# Designing a minibinder for a plant protein phosphatase 2A regulatory subunit

The target is a regulatory subunit of serine/threonine protein phosphatase 2A from flowering plants (Mesangiospermae), possibly a single domain of it. The site is mostly helical and mixes hydrophobic side chains with lysines and glutamates.

Target sequence: MKEEHKLFLLADTVIRGLLKYWPVTNCQKEVLFLGELEEVLEATQAAEFQRCMVPLFRQVARCLNSSHFQVAERALFLWNNEHIVSLIAQNRNVILPIIFEALEKNIQSHWNQAVHGLTVNVRKMFLEMDVELFEECQRQYAEKEARAKELEEQRQLTWQRLAAAAAQGG

Starting minibinder, 69 residues: DDDDDDDEELESLLAEVEEIDPDDVDDEVLDLIMAVLRLIIDGIPGRRSRPLYRRFRRLRRRRRRRRRR

Predicted complex (target, then binder):
Amino acid sequence: MKEEHKLFLLADTVIRGLLKYWPVTNCQKEVLFLGELEEVLEATQAAEFQRCMVPLFRQVARCLNSSHFQVAERALFLWNNEHIVSLIAQNRNVILPIIFEALEKNIQSHWNQAVHGLTVNVRKMFLEMDVELFEECQRQYAEKEARAKELEEQRQLTWQRLAAAAAQGG
Amino acid sequence: DDDDDDDEELESLLAEVEEIDPDDVDDEVLDLIMAVLRLIIDGIPGRRSRPLYRRFRRLRRRRRRRRRR
């Protein structure tokens, strides 16, 4: 009789292989990679998932913000998989901070109506999953945006001083 | 380093799959691993991928000889 508990010890290695060879210039291949990723994740248990989830969800965040709507859409479809959602929920404290900015950017500015609507649904799932965590991520995002605006204002003032000095000193 | 190091992890994965006792792993899991290997190798430039495809095809033939329905 087969010992099924020996089975997918390679999940971390397989997922890291997908991440290392992830196509960057071919959106059709990216969609295929997301499809295989979903199938691998469905066979992945919590311990294996936890070992690779950080680089994995950094890649998913990039896919969510892809300029190719087909890639963003396929990445969002991962949230239709009950097993993947369970793994995400179990590790939400790690995963939501990684992808929160990508979700907010899509809601604020994504031109494709299907991607926008799917993103709203995923955001809602996280809000329902853990309101306190969601509000903390929202607070951190707002602070990051405010700091980015402040730094941009300082950069603009410095540039204005440099431009004025160059015009005077010739 | 450079692009040549990219194949080391794939070669390691192939070696691990080659050493799997098929009785220890569900056929569905092996089919998934084979599908992922194929997808990755398809993305590698032709010169670098030839020996990898050769190993992949040998794995696939070995699995077909073993599998019975």

All structures and binding effects here come from computation, not experiment. Substitutions are always in the binder. Each variant is made from the baseline, the best design so far, and compared with it; substitutions carry forward only where stated.

## The first helix and the adjoining loop

In the calculations, p.Glu9His + p.Arg66Lys appears to be neutral for binding. Binder Glu9 lies against target Lys20 and forms a salt bridge with it. Histidine gives up that bridge but touches both Lys20 and Tyr21, possibly an even trade. Position 66, in the third helix, has no lasting target contact either way.

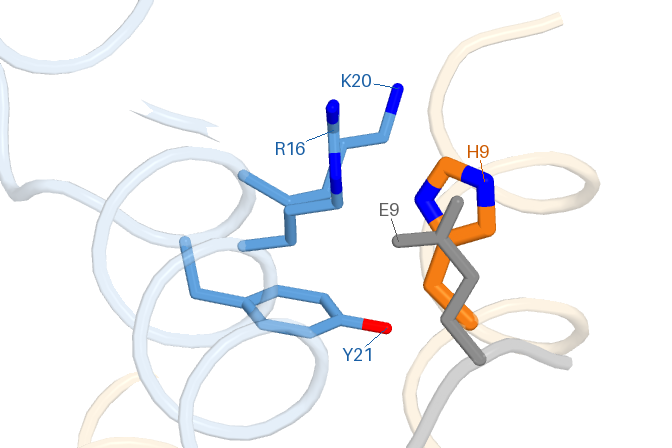
The p.Glu9His substitution near target Arg16, Lys20 and Tyr21, with the old side chain gray, the new one orange and target residues blue. In every panel, a dashed line is a polar contact in that particular model; only those that persist from model to model count as bonds in the text.

In the p.Asp24Glu variant, the binder's predicted hold is about the same. The loop aspartate only grazes target Glu3, Lys6 and Leu7, and the longer glutamate makes no persistent contact, so little seems to be at stake.

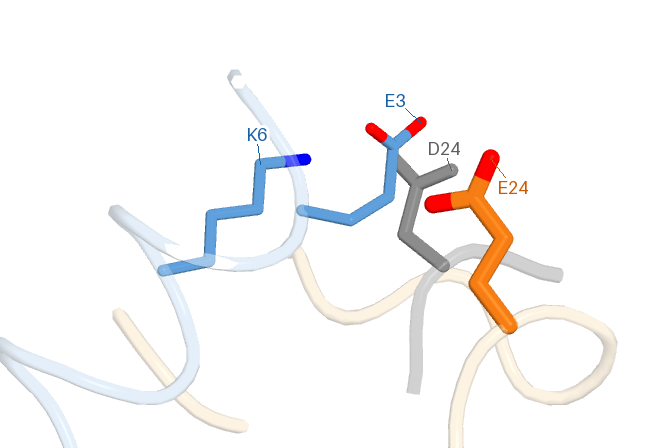
The p.Asp24Glu substitution with target Glu3 and Lys6.

## The second helix and its partner surface

For p.Asp7Trp + p.Gly43Trp, the predicted effect on binding is unfavorable. In the baseline, binder Asp7 makes a backbone hydrogen bond with target Tyr21, and Gly43, at the end of the second helix, brushes target Lys29. The variant cannot be placed reliably on the target. Either bulky tryptophan could be responsible.

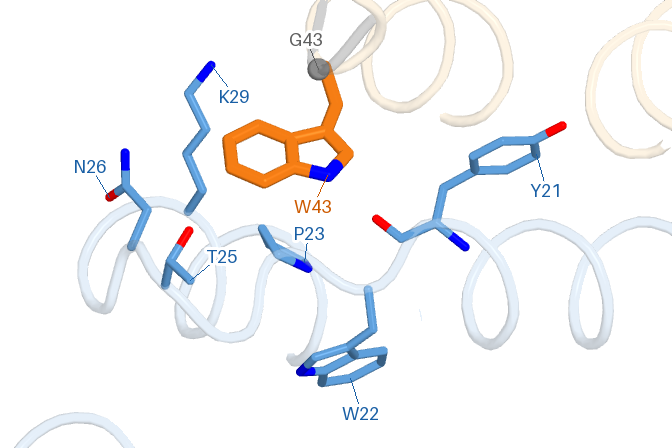
The p.Gly43Trp substitution with target Tyr21, Trp22, Pro23 and Lys29.

Modelling suggests that p.Asp24Gln + p.Val36Trp compromises binding, and it yields no dependable arrangement of the complex. Binder Asp24 is marginal to the interface, whereas Val36 rests against target Val14 and Leu18. Crowding by tryptophan is the likelier cause, though it is not tested alone.

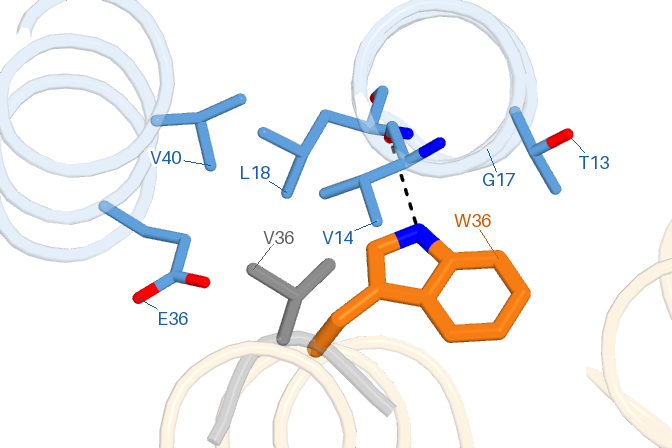
The p.Val36Trp substitution with target Val14, Leu18, Glu36 and Val40.

With p.Asp23Glu + p.Leu32Phe, the predicted hold is far weaker, and the binder's position becomes uncertain. Binder Asp23 has no steady partner, while Leu32 sits against target Glu39 and Val40. A rigid aromatic ring may fit poorly in the space that leucine occupies.

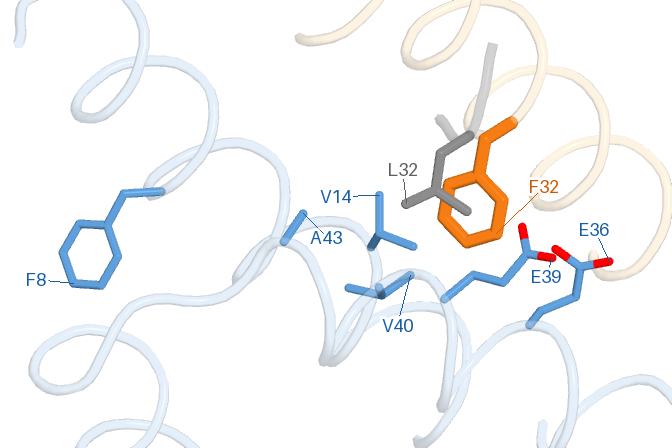
The p.Leu32Phe substitution with target Glu36, Glu39, Val40 and Ala43.

The computed effect of p.Leu32Gln + p.Arg66His is strongly unfavorable, again without a trustworthy bound structure. Binder Arg66 makes no regular contact, so suspicion falls on position 32. A long polar amide may be a poor match for target Val40.

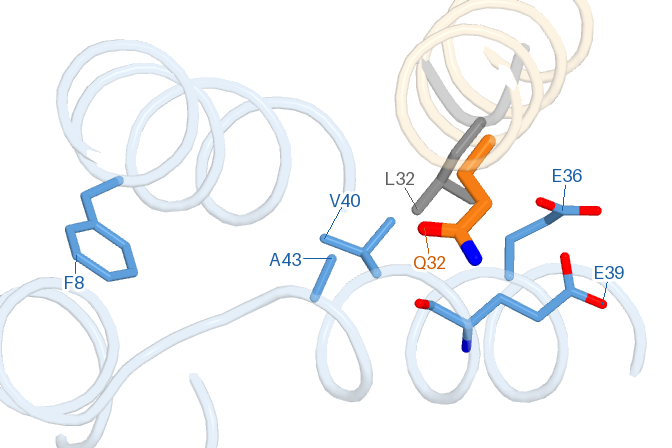
The p.Leu32Gln substitution with target Glu36, Glu39, Val40 and Ala43.

## Around target Gly17 and Tyr21

On its own, p.Glu9Phe is predicted to boost binding. The salt bridge with target Lys20 goes, but the ring spreads across target Arg16, Gly17, Lys20 and Tyr21. Glycine has no side chain and leaves room on the helix surface, and covering that patch plausibly outweighs an exposed charge pair. This variant becomes the baseline.

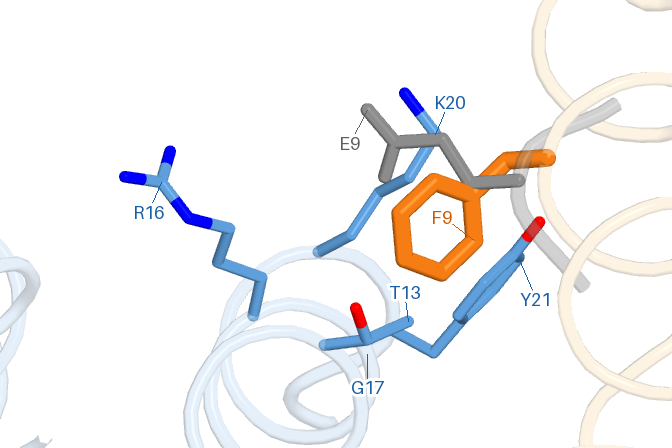
The p.Glu9Phe substitution with target Arg16, Gly17, Lys20 and Tyr21.

In the p.Ile40Met + p.Phe56Trp variant, the modelled hold is stronger. Binder Met40 meets target Gly17 and Tyr21 just as isoleucine does, and position 56 in the third helix remains without a steady contact. Binder Phe9 additionally reaches target Thr13. Flexible methionine may let the surfaces settle together, but the contacts do not show which substitution helps. Both carry forward.

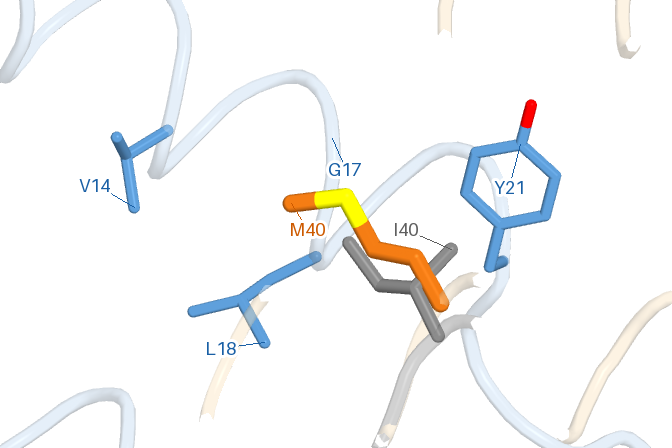
The p.Ile40Met substitution with target Val14, Gly17, Leu18 and Tyr21.

## Across the two contacting helices

For p.Asp24Ser + p.Val36Ile, the expected effect on binding is unfavorable. Serine loses the loop's faint contact with target Lys2 and Glu3. Binder Ile36 keeps target Val14 and Leu18 and also touches Glu36. That added contact brings no net benefit, and together with the tryptophan variant it hints that space here is tight.

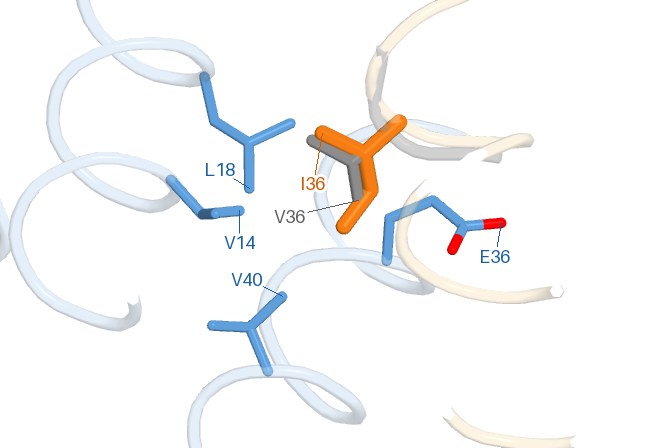
The p.Val36Ile substitution with target Val14, Leu18, Glu36 and Val40.

According to the models, p.Phe9Met + p.Leu32Ser severely compromises binding and leaves no well-defined complex. It removes the ring covering target Thr13, Gly17, Lys20 and Tyr21, and shortens the side chain facing target Glu39 and Val40. Either loss of packing could matter.

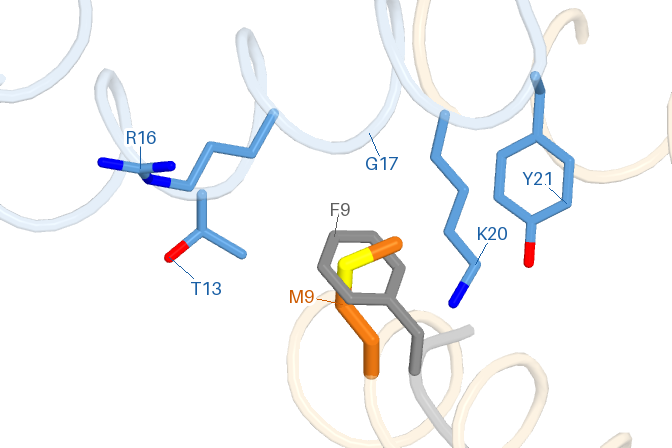
The p.Phe9Met substitution with target Thr13, Gly17, Lys20 and Tyr21.

With p.Asp6Ile + p.Val29Phe, the predicted hold is weaker. Binder Phe29, in the second helix, extends valine's contact with target Leu7 to Leu10, Ala11 and Ala43. Binder Ile6 still touches target Tyr21, but loses aspartate's backbone hydrogen bond to it and the salt bridge with Lys20.

Elsewhere, binder Asp5 gains a backbone hydrogen bond to target Tyr21, and binder Leu13 and Ile33 reach target Val14. However, binder Phe9, Glu16 and Ile44 part from target Lys20, Leu10 and Tyr21, respectively. Losing the aspartate's polar contacts may cost more than the new packing returns.

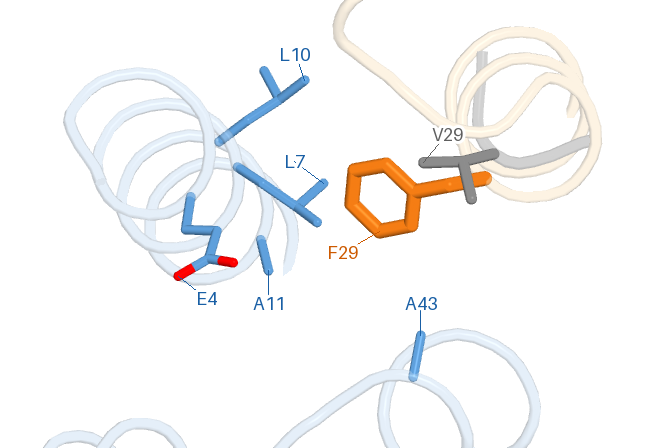
The p.Val29Phe substitution with target Leu7, Leu10, Ala11 and Ala43.

The computed effect of p.Leu32Thr + p.Val36Ser is favorable for binding. Binder Thr32 preserves the contacts with target Glu39 and Val40, perhaps because it is compact and branched and still offers a methyl group. Binder Ser36 exchanges target Val14 and Leu18 for Glu36, which it touches and hydrogen-bonds to, including through the backbone. Binder Met40 now reaches target Leu18. Smaller side chains may let the helix sit more snugly, though neither earns the credit alone. The pair joins the baseline.

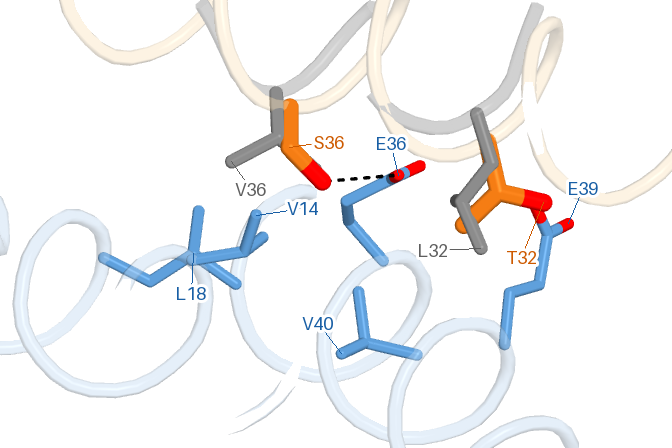
The p.Val36Ser and p.Leu32Thr substitutions with target Val14, Leu18, Glu36, Glu39 and Val40.

In the calculations, p.Val29Phe + p.Gly43Gln appears to boost binding. Binder Phe29 moves from valine's partner, target Leu7, to Ala11 and Ala43, whose small side chains leave room for a ring. Where binder Gly43 has no stable contact, glutamine lies along target Tyr21, Pro23 and Phe33 and hydrogen-bonds to Lys29 and the Tyr21 backbone. A slender chain with a polar tip suits that mixed surface.

Binder Ile33 and Leu39 gain contacts with target Leu10 and Leu32, respectively, while binder Glu16 loses target Leu10 and Ser36 loses its hydrogen bonds to target Glu36. Phe29 also appears in the weaker Ile6 variant, so its own contribution is unresolved. Both substitutions carry forward.

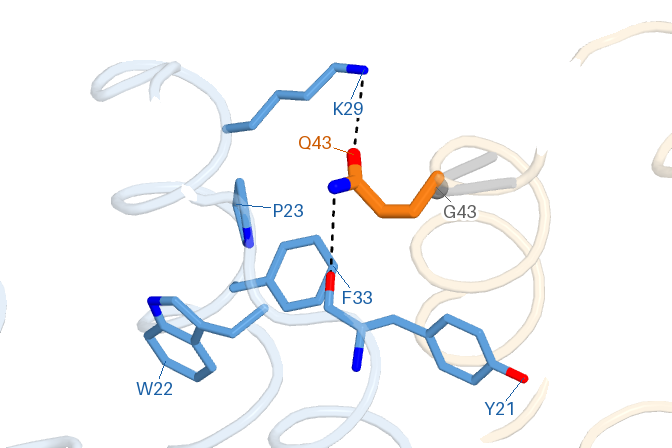
The p.Gly43Gln substitution with target Tyr21, Pro23, Lys29 and Phe33.

## Near target Lys6, Glu36 and Glu39

In the p.Ser12Glu + p.Glu19Ser variant, the predicted hold is essentially unchanged. Neither first-helix position has a steady partner in the baseline, and binder Glu12 finds none. Ser19 forms a hydrogen bond to target Lys6, which may be too exposed to water to add much.

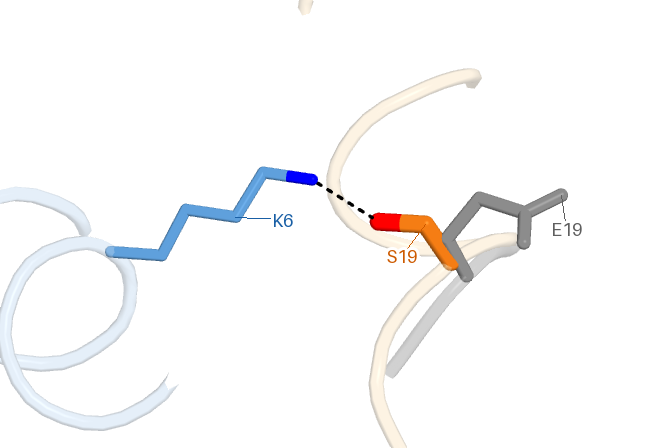
The p.Glu19Ser substitution with target Lys6.

For p.Thr32Tyr + p.Ala35Lys, the modelled effect on binding is unfavorable. Binder Tyr32 touches and hydrogen-bonds to target Glu39 but loses Val40. Lys35 lies against target Glu36, as alanine does, without forming a salt bridge, and binder Ser36 regains a hydrogen bond to that glutamate. The new polar contacts apparently fail to offset the added bulk or the lost hydrophobic contact.

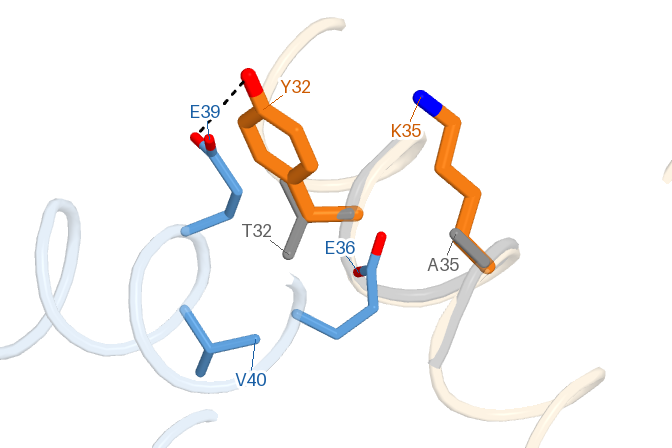
The p.Thr32Tyr and p.Ala35Lys substitutions with target Glu36, Glu39 and Val40.

Modelling indicates that p.Glu28Arg is neutral for binding. This second-helix position has no sustained target contact with either charge, which fits the lack of effect.

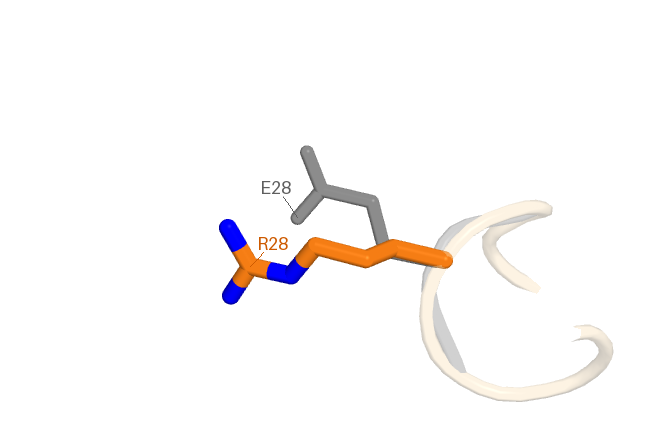
The p.Glu28Arg substitution, with no target residue close enough to draw.

With p.Glu19Ser + p.Glu28Arg, the predicted hold is again about the same. Here binder Arg28 forms a salt bridge with target Glu39, while Ser19, like the glutamate it replaces, has no steady partner. These polar contacts come and go between variants without an evident benefit.

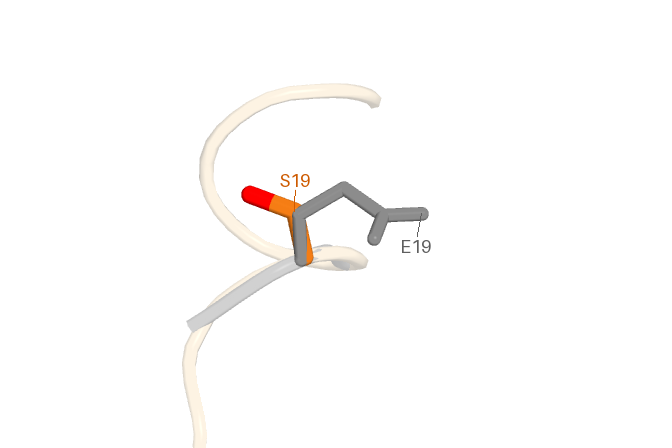
The p.Glu19Ser substitution, with no target residue near enough to show.

## The overall design and what the target asks for

The best design is p.Glu9Phe + p.Val29Phe + p.Leu32Thr + p.Val36Ser + p.Ile40Met + p.Gly43Gln + p.Phe56Trp. It is predicted to bind far better than the start, with a confidently modelled interface.

Final sequence: DDDDDDDEFLESLLAEVEEIDPDDVDDEFLDTIMASLRLMIDQIPGRRSRPLYRRWRRLRRRRRRRRRR

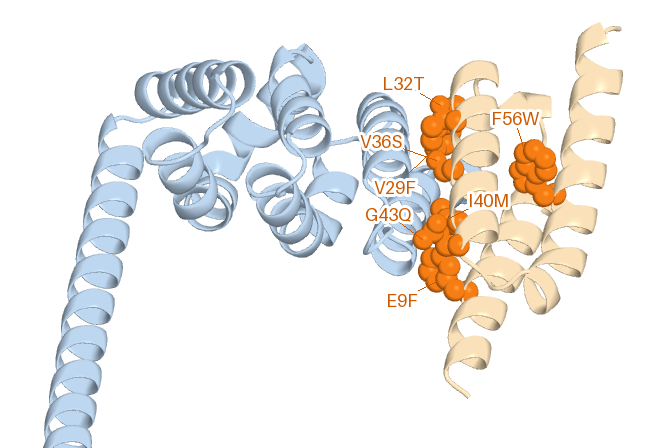
The whole final complex, with the target pale blue, the binder pale orange and side chains that differ from the start as orange spheres.

The predictions favor surrounding target Tyr21, which binder Asp6, Phe9, Leu10, Met40, Gln43 and Ile44 all touch. The clearest preference is phenylalanine at binder position 9, over target Gly17, since it is the only gain tested alone. The favored design also keeps an acid at 6 for target Lys20, a flexible hydrophobic chain at 40 for target Val14 and Leu18, and a slender hydrogen-bonding chain at 43 for target Lys29 and the Tyr21 backbone.

Along the second helix, the models favor compact residues: threonine at 32 against target Glu39 and Val40, and serine at 36, which finally rests against target Leu18. Phe29 covers the two target alanines, and binder Leu39 meets target Leu32, Phe33 and Glu36. These preferences rest on paired substitutions or retained contacts, so they are less certain.

On the same evidence, avoid aromatics, glutamine or serine at binder position 32, anything larger than valine at 36, tryptophan at 43, and loss of the acid at 6. Changes of charge at binder positions 12, 19 and 28 offer little predicted gain.